A nanobody against a DUF2267 domain-containing protein from Nostocales

An aspartate on one of the target's helices stands out at this site, because the tip of the nanobody's CDR3 loop gathers around it with both backbone and side-chain hydrogen bonds.

Target sequence: MEYEQFLDAASQLPFIPDRETADAAVKAVLGILASKLDEEQAHQLTDNLPEPLNYQRLHSHQARKLPISADEYIAVICEQFKLDDIQASELIQETLRVTKEAVKDKIQELTSRLPADWSALIEAA

Starting nanobody sequence: QVQLVESGGGSVQAGGSLRLSCAASGSRLRRYIFGWFRQAPGKEREGVAALIAVTGETYYADSVKGRFTVSLDNAKNTVYLQMNSLKPEDTALYYCAARYPFFSGPLDSEKYHYWGQGTQVTVSA

Here is the predicted structure of the unmutated complex.
Amino acid sequence: MEYEQFLDAASQLPFIPDRETADAAVKAVLGILASKLDEEQAHQLTDNLPEPLNYQRLHSHQARKLPISADEYIAVICEQFKLDDIQASELIQETLRVTKEAVKDKIQELTSRLPADWSALIEAA
Amino acid sequence: QVQLVESGGGSVQAGGSLRLSCAASGSRLRRYIFGWFRQAPGKEREGVAALIAVTGETYYADSVKGRFTVSLDNAKNTVYLQMNSLKPEDTALYYCAARYPFFSGPLDSEKYHYWGQGTQVTVSA
Repeated sequence: MEYEQFLDAASQLPFIPDRETADAAVKAVLGILASKLDEEQAHQLTDNLPEPLNYQRLHSHQARKLPISADEYIAVICEQFKLDDIQASELIQETLRVTKEAVKDKIQELTSRLPADWSALIEAA
Repeated sequence: QVQLVESGGGSVQAGGSLRLSCAASGSRLRRYIFGWFRQAPGKEREGVAALIAVTGETYYADSVKGRFTVSLDNAKNTVYLQMNSLKPEDTALYYCAARYPFFSGPLDSEKYHYWGQGTQVTVSA
């Protein structure tokens, strides 16, 4: 799994204007997910992702879990990228789809310890 | 992209039953929330029922709880609305709709962006 596949998925969305924005969006989506996870789970996620999607880049901002709901996750992406909730949902879904391809069966282990709203969001991707 | 085609509408006496069908087509249909909405002449469209495809979780408007049941047949990619104990007040054009997972407001029509053409239900006193 190459990082270019993450960028390609994001860049296919008509509201993502360029590759620089796709790069920022992928990192934001996965950074929030990694920060929702505890330290052990964040390593499980990032150890299966291509560079530059490593633990230090995605989880380096905080050592503690981010206490947000799946709806708040969407809202943060809306605000950060000036998207409506449909657009933000599409961006999250496409990024998580490629993430699931990268981590394969390990995604089940990661989602088993998440709240039901997060698990459903990831399973739907 | 998802495409939605409703069927099963018709006329029935009060106290009767009808089952609406919504044939869904497209890729990765389990990523969606499916909703049933209705609009009576001169009234605003209102949410009736919704189902999260990936989890099977359902939501109902208070006015239909205990009388209506939403379900999904994954093999046929068809969402059903079983309507029992029908009342004249249930007379409306019924729409099937789909959205990305966004767990607040499952009956909020403004959150849905894929819509069927509607099927008429008429309940005689």

Residues are numbered sequentially along each chain, with no antibody numbering scheme. All structures and outcomes here are computed, and none has been checked by experiment.

That aspartate is Asp71, on a largely helical surface that mixes acidic and hydrophobic side chains. The binder's CDR3 covers it and reaches along to the target's Asp85, Ile86 and Glu90. CDR1 lies by the target's Glu94 and Arg97, and CDR2 by its C-terminal helix. Each variant is compared with the parent sequence, meaning the best design so far.

1. Arg30Phe changes a binder CDR1 residue that only grazes the target's Ala124. The replacement is predicted to compromise affinity for the target, and the parent sequence stands. No reliable binding arrangement emerges. An aromatic ring may suit this peripheral position less well than a flexible, charged side chain.

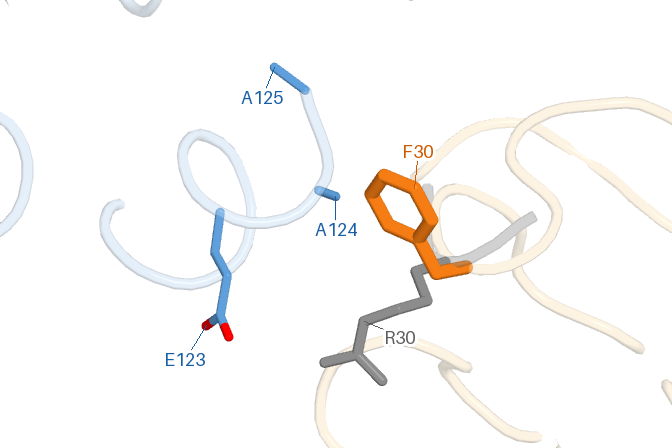
Arg30Phe beside the target's Glu123, Ala124 and Ala125, with the old side chain gray, the new one orange and target residues blue. The close-ups each come from a single predicted structure, whose polar contacts are dashed; the text counts only contacts that most of the models share.

2. Arg30Tyr puts a hydroxyl-bearing ring in place of the same arginine at the edge of the target's Ala124. The thing to know about this replacement is that it weakens the modelled interaction, so Arg30 stays. Placement on the target is again uncertain. The hydroxyl offers no evident rescue, and the arginine's faint contact does not explain either loss.

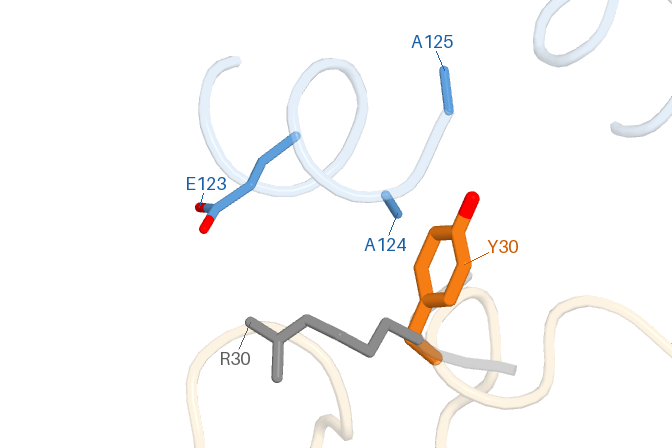
Arg30Tyr near the target's Glu123, Ala124 and Ala125.

3. Arg30Lys+Tyr100Leu pairs another change at position 30 with one in CDR3, where Tyr100 rests on the target's Ser89 and Glu90 and hydrogen-bonds to the latter. The predicted complex is likely tighter than the parent's, and both replacements are carried forward. Lys30 keeps the positive charge and still brushes Ala124. Leu100 gives up Glu90 and settles against Ile86 and Ser89, while the binder's Pro101 gains contact with the target's Leu121. Added hydrophobic packing may help, but neither replacement can be credited separately.

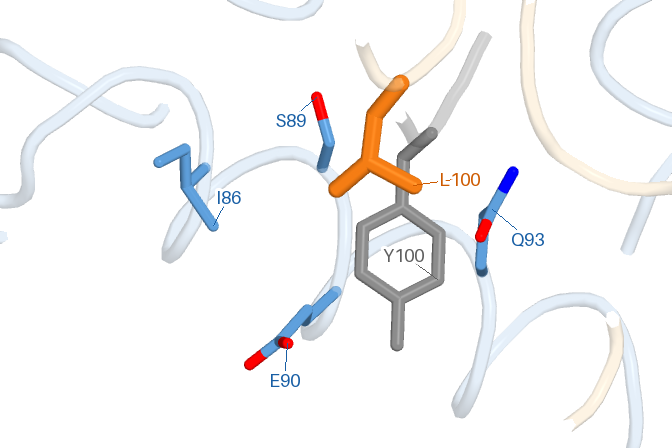
Tyr100Leu among the target's Ile86, Ser89, Glu90 and Gln93.

4. Arg31Asn+Phe103Tyr alters two binder loops. Arg31 lies against the target's Gln93 and Ala124, while Phe103 nestles among Ala70, Asp117, Ala120 and Leu121, its backbone hydrogen-bonded to Asp71. This variant's predicted affinity is far lower than the parent's, and it is dropped. It finds no dependable position on the target. Asparagine lacks arginine's reach and charge, and tyrosine brings a hydroxyl into a mostly nonpolar patch, so either could be responsible.

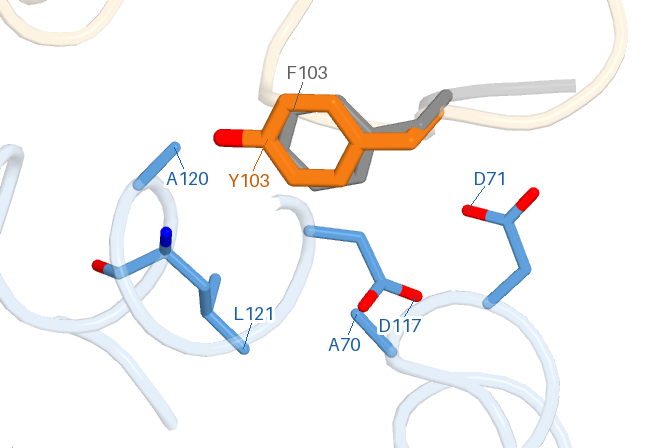
Phe103Tyr with the target's Ala70, Asp71, Asp117, Ala120 and Leu121.

5. Leu100Lys+Phe102Arg puts positive charges into CDR3, where Leu100 touches the target's Ile86 and Ser89 and Phe102 covers Asp71 and Ile74. The pair is predicted to compromise affinity severely and is not kept. Arg102 stays against Asp71 and forms a salt bridge with Asp85, but it leaves Ile74, and Lys100 retains only Ser89. Even on an acidic surface, an ion pair seems a poor trade for covering the isoleucines.

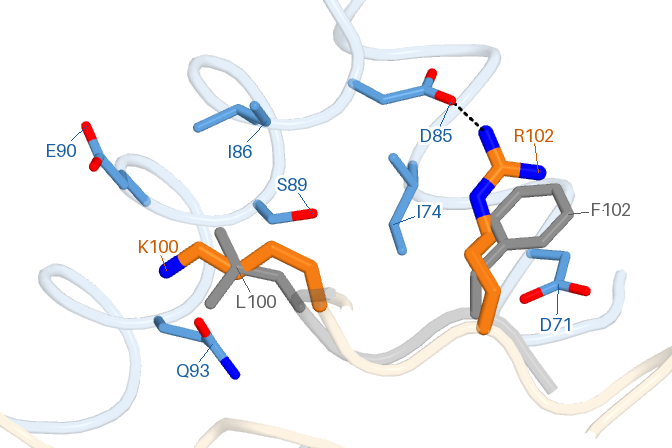
Leu100Lys+Phe102Arg with the target's Asp71, Ile74, Asp85, Ile86 and Ser89.

6. Arg28Lys+Ser104Tyr replaces a CDR1 arginine that pairs with the target's Glu94 near the like-charged Arg97, and a CDR3 serine that hydrogen-bonds to Asp71 through both backbone and side chain. Together they weaken the predicted interaction, so the parent sequence stands. Lys28 loses the salt bridge yet remains near Arg97. Tyr104 keeps only the backbone bond, and the binder's Phe103 slips off Leu121. Any of these losses could contribute.

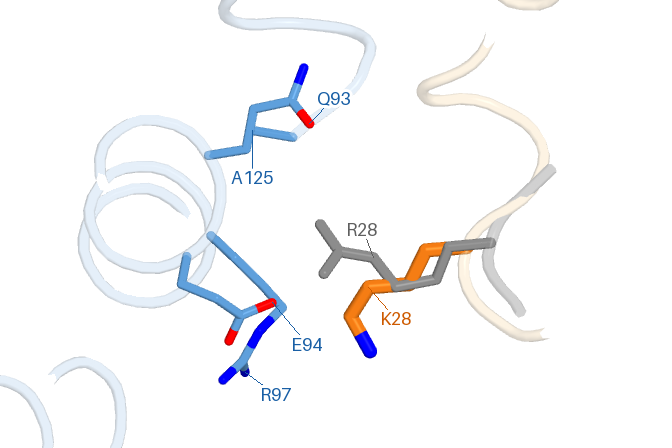
Arg28Lys near the target's Gln93, Glu94 and Arg97.

7. Phe103Lys, on its own, replaces the ring that sits among the target's Ala70, Asp117, Ala120 and Leu121. The modelled complex is likely far looser than the parent's, and Phe103 is retained. No convincing docked structure results. Although aspartates lie nearby, the alanines and leucine probably call for a broad nonpolar face that lysine cannot supply.

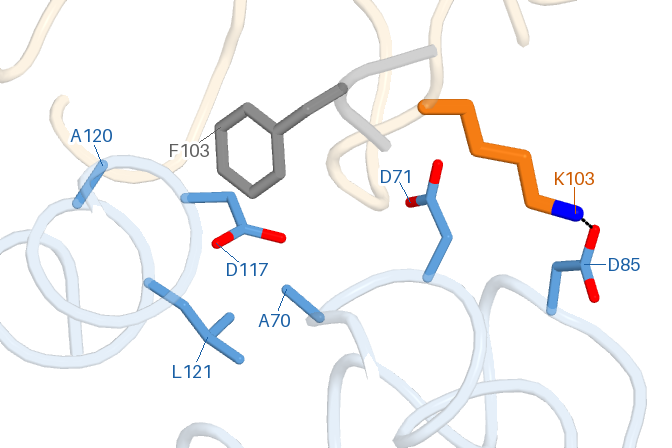
Phe103Lys with the target's Ala70, Asp71, Asp117, Ala120 and Leu121.

8. Phe102Trp enlarges the binder ring that lies on the target's Asp71 and Ile74. Predicted affinity is higher, and this variant becomes the parent sequence. Trp102 touches the same residues, so no new partner accounts for the gain. The larger indole plausibly covers them more fully, consistent with the poor showing of the arginine variant that left Ile74.

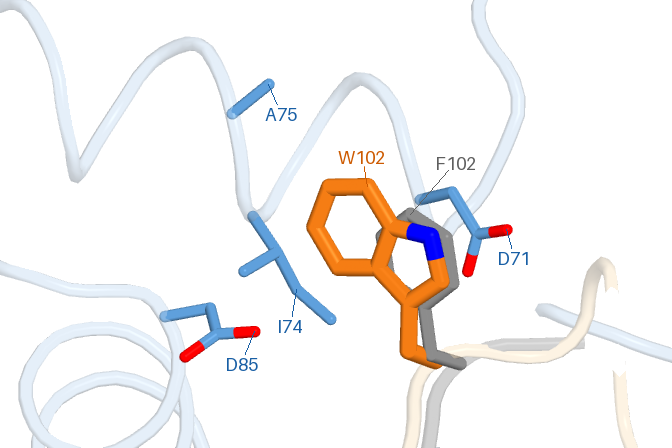
Phe102Trp beside the target's Asp71, Ile74, Ala75 and Asp85.

9. Phe103Ala+Tyr114Phe removes the ring from the target's Ala70, Asp117, Ala120 and Leu121, and takes the hydroxyl off a binder tyrosine that just skims Ile86. The combination is expected to compromise affinity heavily and is discarded. Ala103 keeps the backbone bond to Asp71 but none of the packing, and the binder's Val54 loses Ala120. Phe114 skims Ile86 as before. The vacated patch is the likelier cause, though the replacements are not separated.

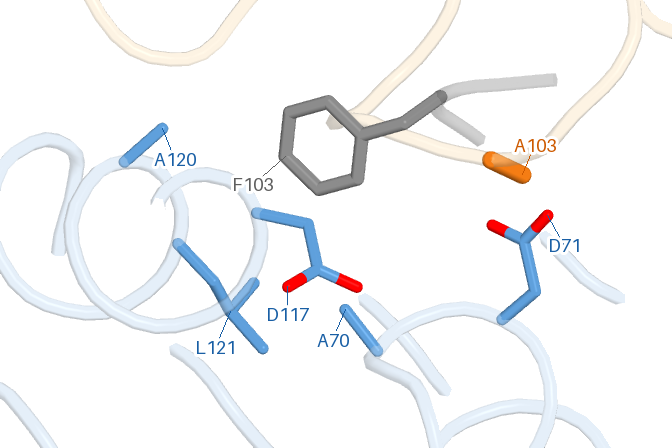
Phe103Ala with the target's Ala70, Asp71, Asp117, Ala120 and Leu121.

10. Pro101Leu changes a CDR3 proline that rests on the target's Leu121. The point to note is that it strengthens the predicted interaction, and Leu101 joins the parent sequence. The leucine also meets Leu121, while the binder's Phe103 trades its contact with Leu121 for packing on Asp71. A longer aliphatic side chain may fill this hydrophobic spot better, and removing proline's backbone constraint may let the loop settle.

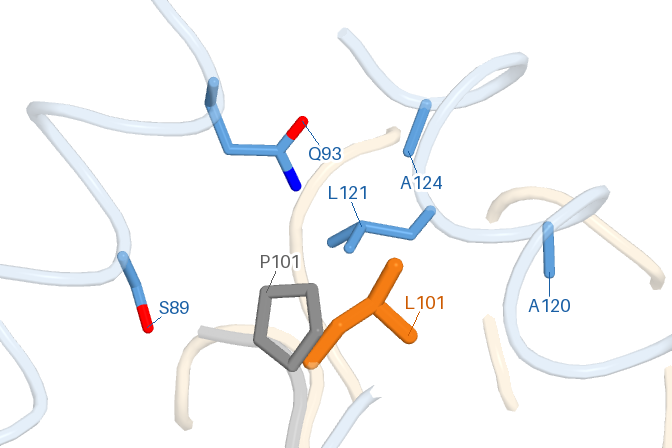
Pro101Leu among the target's Ser89, Gln93, Ala120, Leu121 and Ala124.

11. Arg31Ile+Thr55Lys involves CDR1 and CDR2. Arg31 now contacts the target's Gln93 and Ala124 and forms a salt bridge with Glu94, close to Arg97, while Thr55 hardly reaches Ala120. The computed complex is likely much looser than the parent's, so neither replacement is kept. Ile31 preserves the packing but loses the salt bridge. Lys55 rests on Ala120 and pairs with Glu123. The lost link to Glu94 may outweigh these gains, although a cost from Lys55 cannot be excluded.

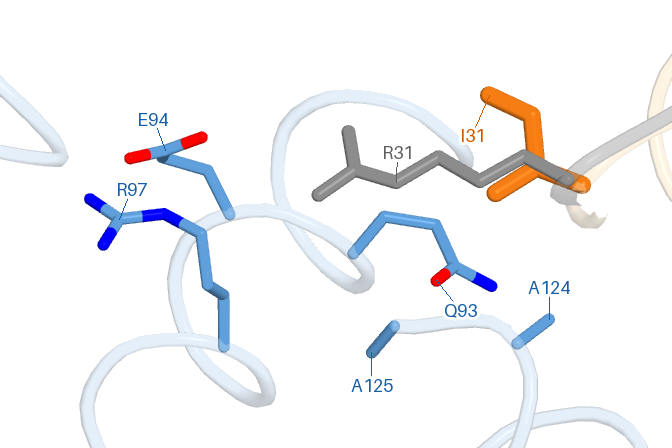
Arg31Ile with the target's Gln93, Glu94, Arg97 and Ala124.

12. Arg31Phe+Phe103Ile replaces the binder arginine paired with the target's Glu94 and the ring now lying on Ala70, Asp71, Asp117 and Ala120. Predicted affinity for this variant is far lower, and the parent sequence is unchanged. Its position on the target cannot be trusted. Phenylalanine cannot form the salt bridge, and branched isoleucine may be a poor substitute for a flat ring, but their shares of the loss are unknown.

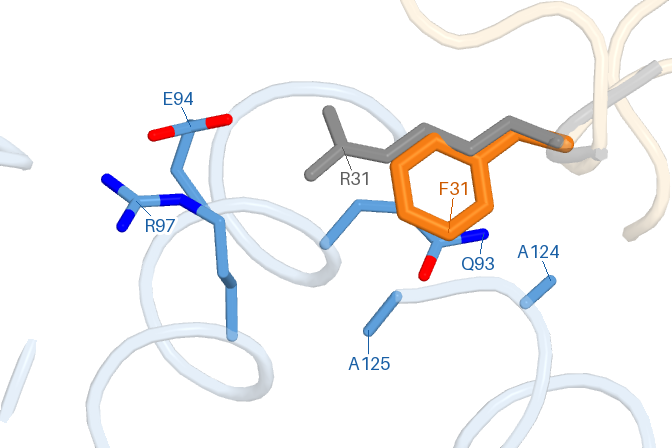
Arg31Phe, with the variant laid onto the earlier design's pose, near the target's Gln93, Glu94, Arg97 and Ala124.

13. Leu100Tyr+Gly105Ser restores the starting tyrosine where leucine touches the target's Ile86 and Ser89, and changes a CDR3 glycine with no steady target contact. The pair boosts predicted affinity and is carried forward. Tyr100 keeps both contacts and adds packing and a hydrogen bond with Glu90. Ser105 makes no lasting contact, and the binder's Arg31 leaves Ala124. Tyrosine may now combine hydrophobic cover with a polar anchor, or serine may steady the loop. Since the opposite exchange at position 100 also comes in an improved pair, neither tyrosine nor leucine is shown to be generally superior.

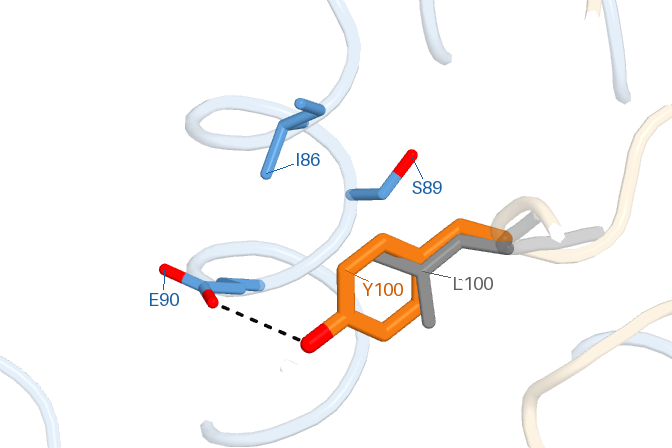
Leu100Tyr beside the target's Ile86, Ser89 and Glu90.

14. Val54Arg replaces a CDR2 valine that sits against the target's Ala120, Glu123 and Ala124. What matters here is that it greatly weakens the modelled interaction, so Val54 stays. Arg54 hydrogen-bonds to the backbone of Glu123 and still touches Glu123 and Ala124, but it leaves Ala120. In CDR3, Phe103 regains Leu121 as Leu101 loses it, and the hydrogen bonds from Tyr100 to Glu90 and from Trp102 to Asp71 disappear. The long side chain probably shifts the whole binder.

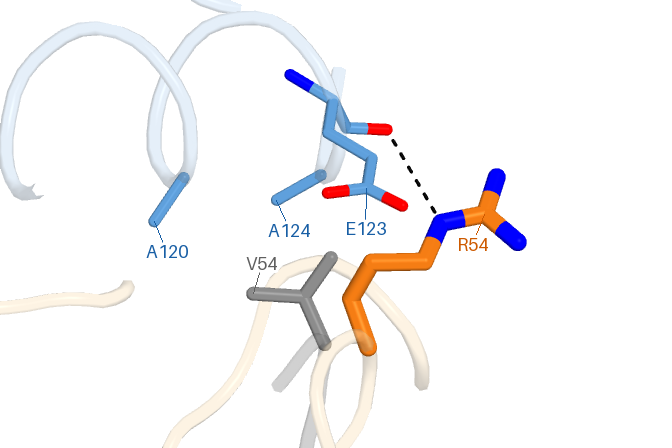
Val54Arg against the target's Ala120, Glu123 and Ala124.

15. Arg31Gln+Leu101Ala shortens the binder arginine that contacts the target's Gln93 and Glu94, and the leucine that now covers Ala120 and Leu121. The predicted complex is likely far looser than the parent's, and the variant is set aside. No well-defined binding mode is found. Losing the charge, the hydrophobic bulk or both could be the cause.

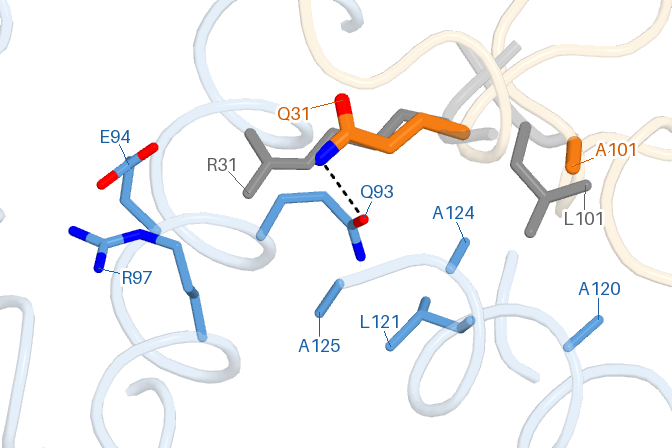
Arg31Gln+Leu101Ala with the target's Gln93, Glu94, Arg97, Ala120 and Leu121.

16. Histidine 113 of CDR3 hydrogen-bonds to the target's Asp85 and leans on Ile86, and His113Lys replaces it with a flexible cation. Predicted affinity is lower, and the parent sequence stands. Lys113 keeps Ile86 but forms no bond with Asp85. The binder's Trp102 gains contact with Asp85, while Tyr100 loses its hydrogen bond to Glu90. Histidine's compact ring seems to fit here better than a longer, charged chain.

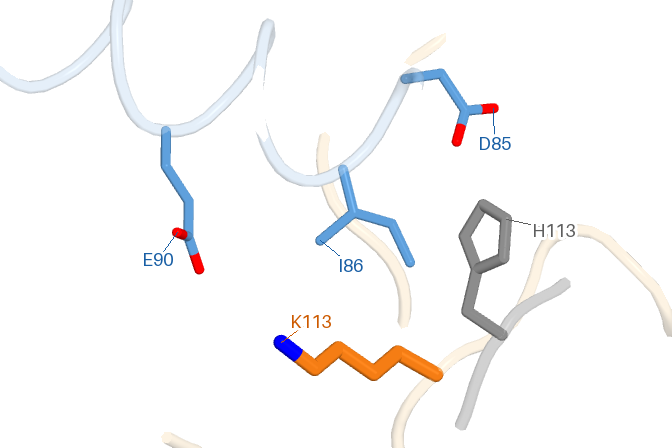
His113Lys near the target's Asp85, Ile86 and Glu90.

The best design overall is variant 13, which differs from the start by Arg30Lys+Pro101Leu+Phe102Trp+Gly105Ser. It is predicted to bind far better than the starting nanobody, with a confidently modelled interface.

Final nanobody sequence: QVQLVESGGGSVQAGGSLRLSCAASGSRLKRYIFGWFRQAPGKEREGVAALIAVTGETYYADSVKGRFTVSLDNAKNTVYLQMNSLKPEDTALYYCAARYLWFSSPLDSEKYHYWGQGTQVTVSA

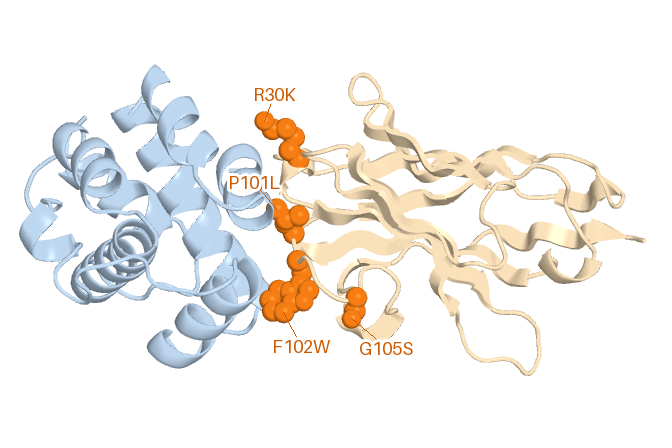
The whole final complex, with the target pale blue, the binder pale orange and the side chains that differ from the start as orange spheres.

Against this target, the predictions favor a CDR3 that covers the hydrophobic patches while hydrogen-bonding to the acids among them. They favor tryptophan at binder position 102 over the target's Asp71 and Ile74, and leucine at 101 on Ala120 and Leu121. Phenylalanine at 103 suits Ala70, Asp117 and Ala120, and every variant lacking it fares far worse. Tyrosine or leucine at 100 covers Ile86, with tyrosine also reaching Glu90. Ser104 supplies hydrogen bonds to Asp71, while His113 and Arg99 engage Asp85.

Outside CDR3, the predictions favor a compact nonpolar residue at 54 and lysine or arginine over an aromatic ring at 30. They also favor keeping Arg31 by the target's Glu94, though that arginine is only ever replaced alongside another change. They disfavor shrinking the hydrophobic side chains at the loop tip, and adding lysine or arginine simply because the target is acidic, since even variants that gain a salt bridge lose predicted affinity when established contacts are given up.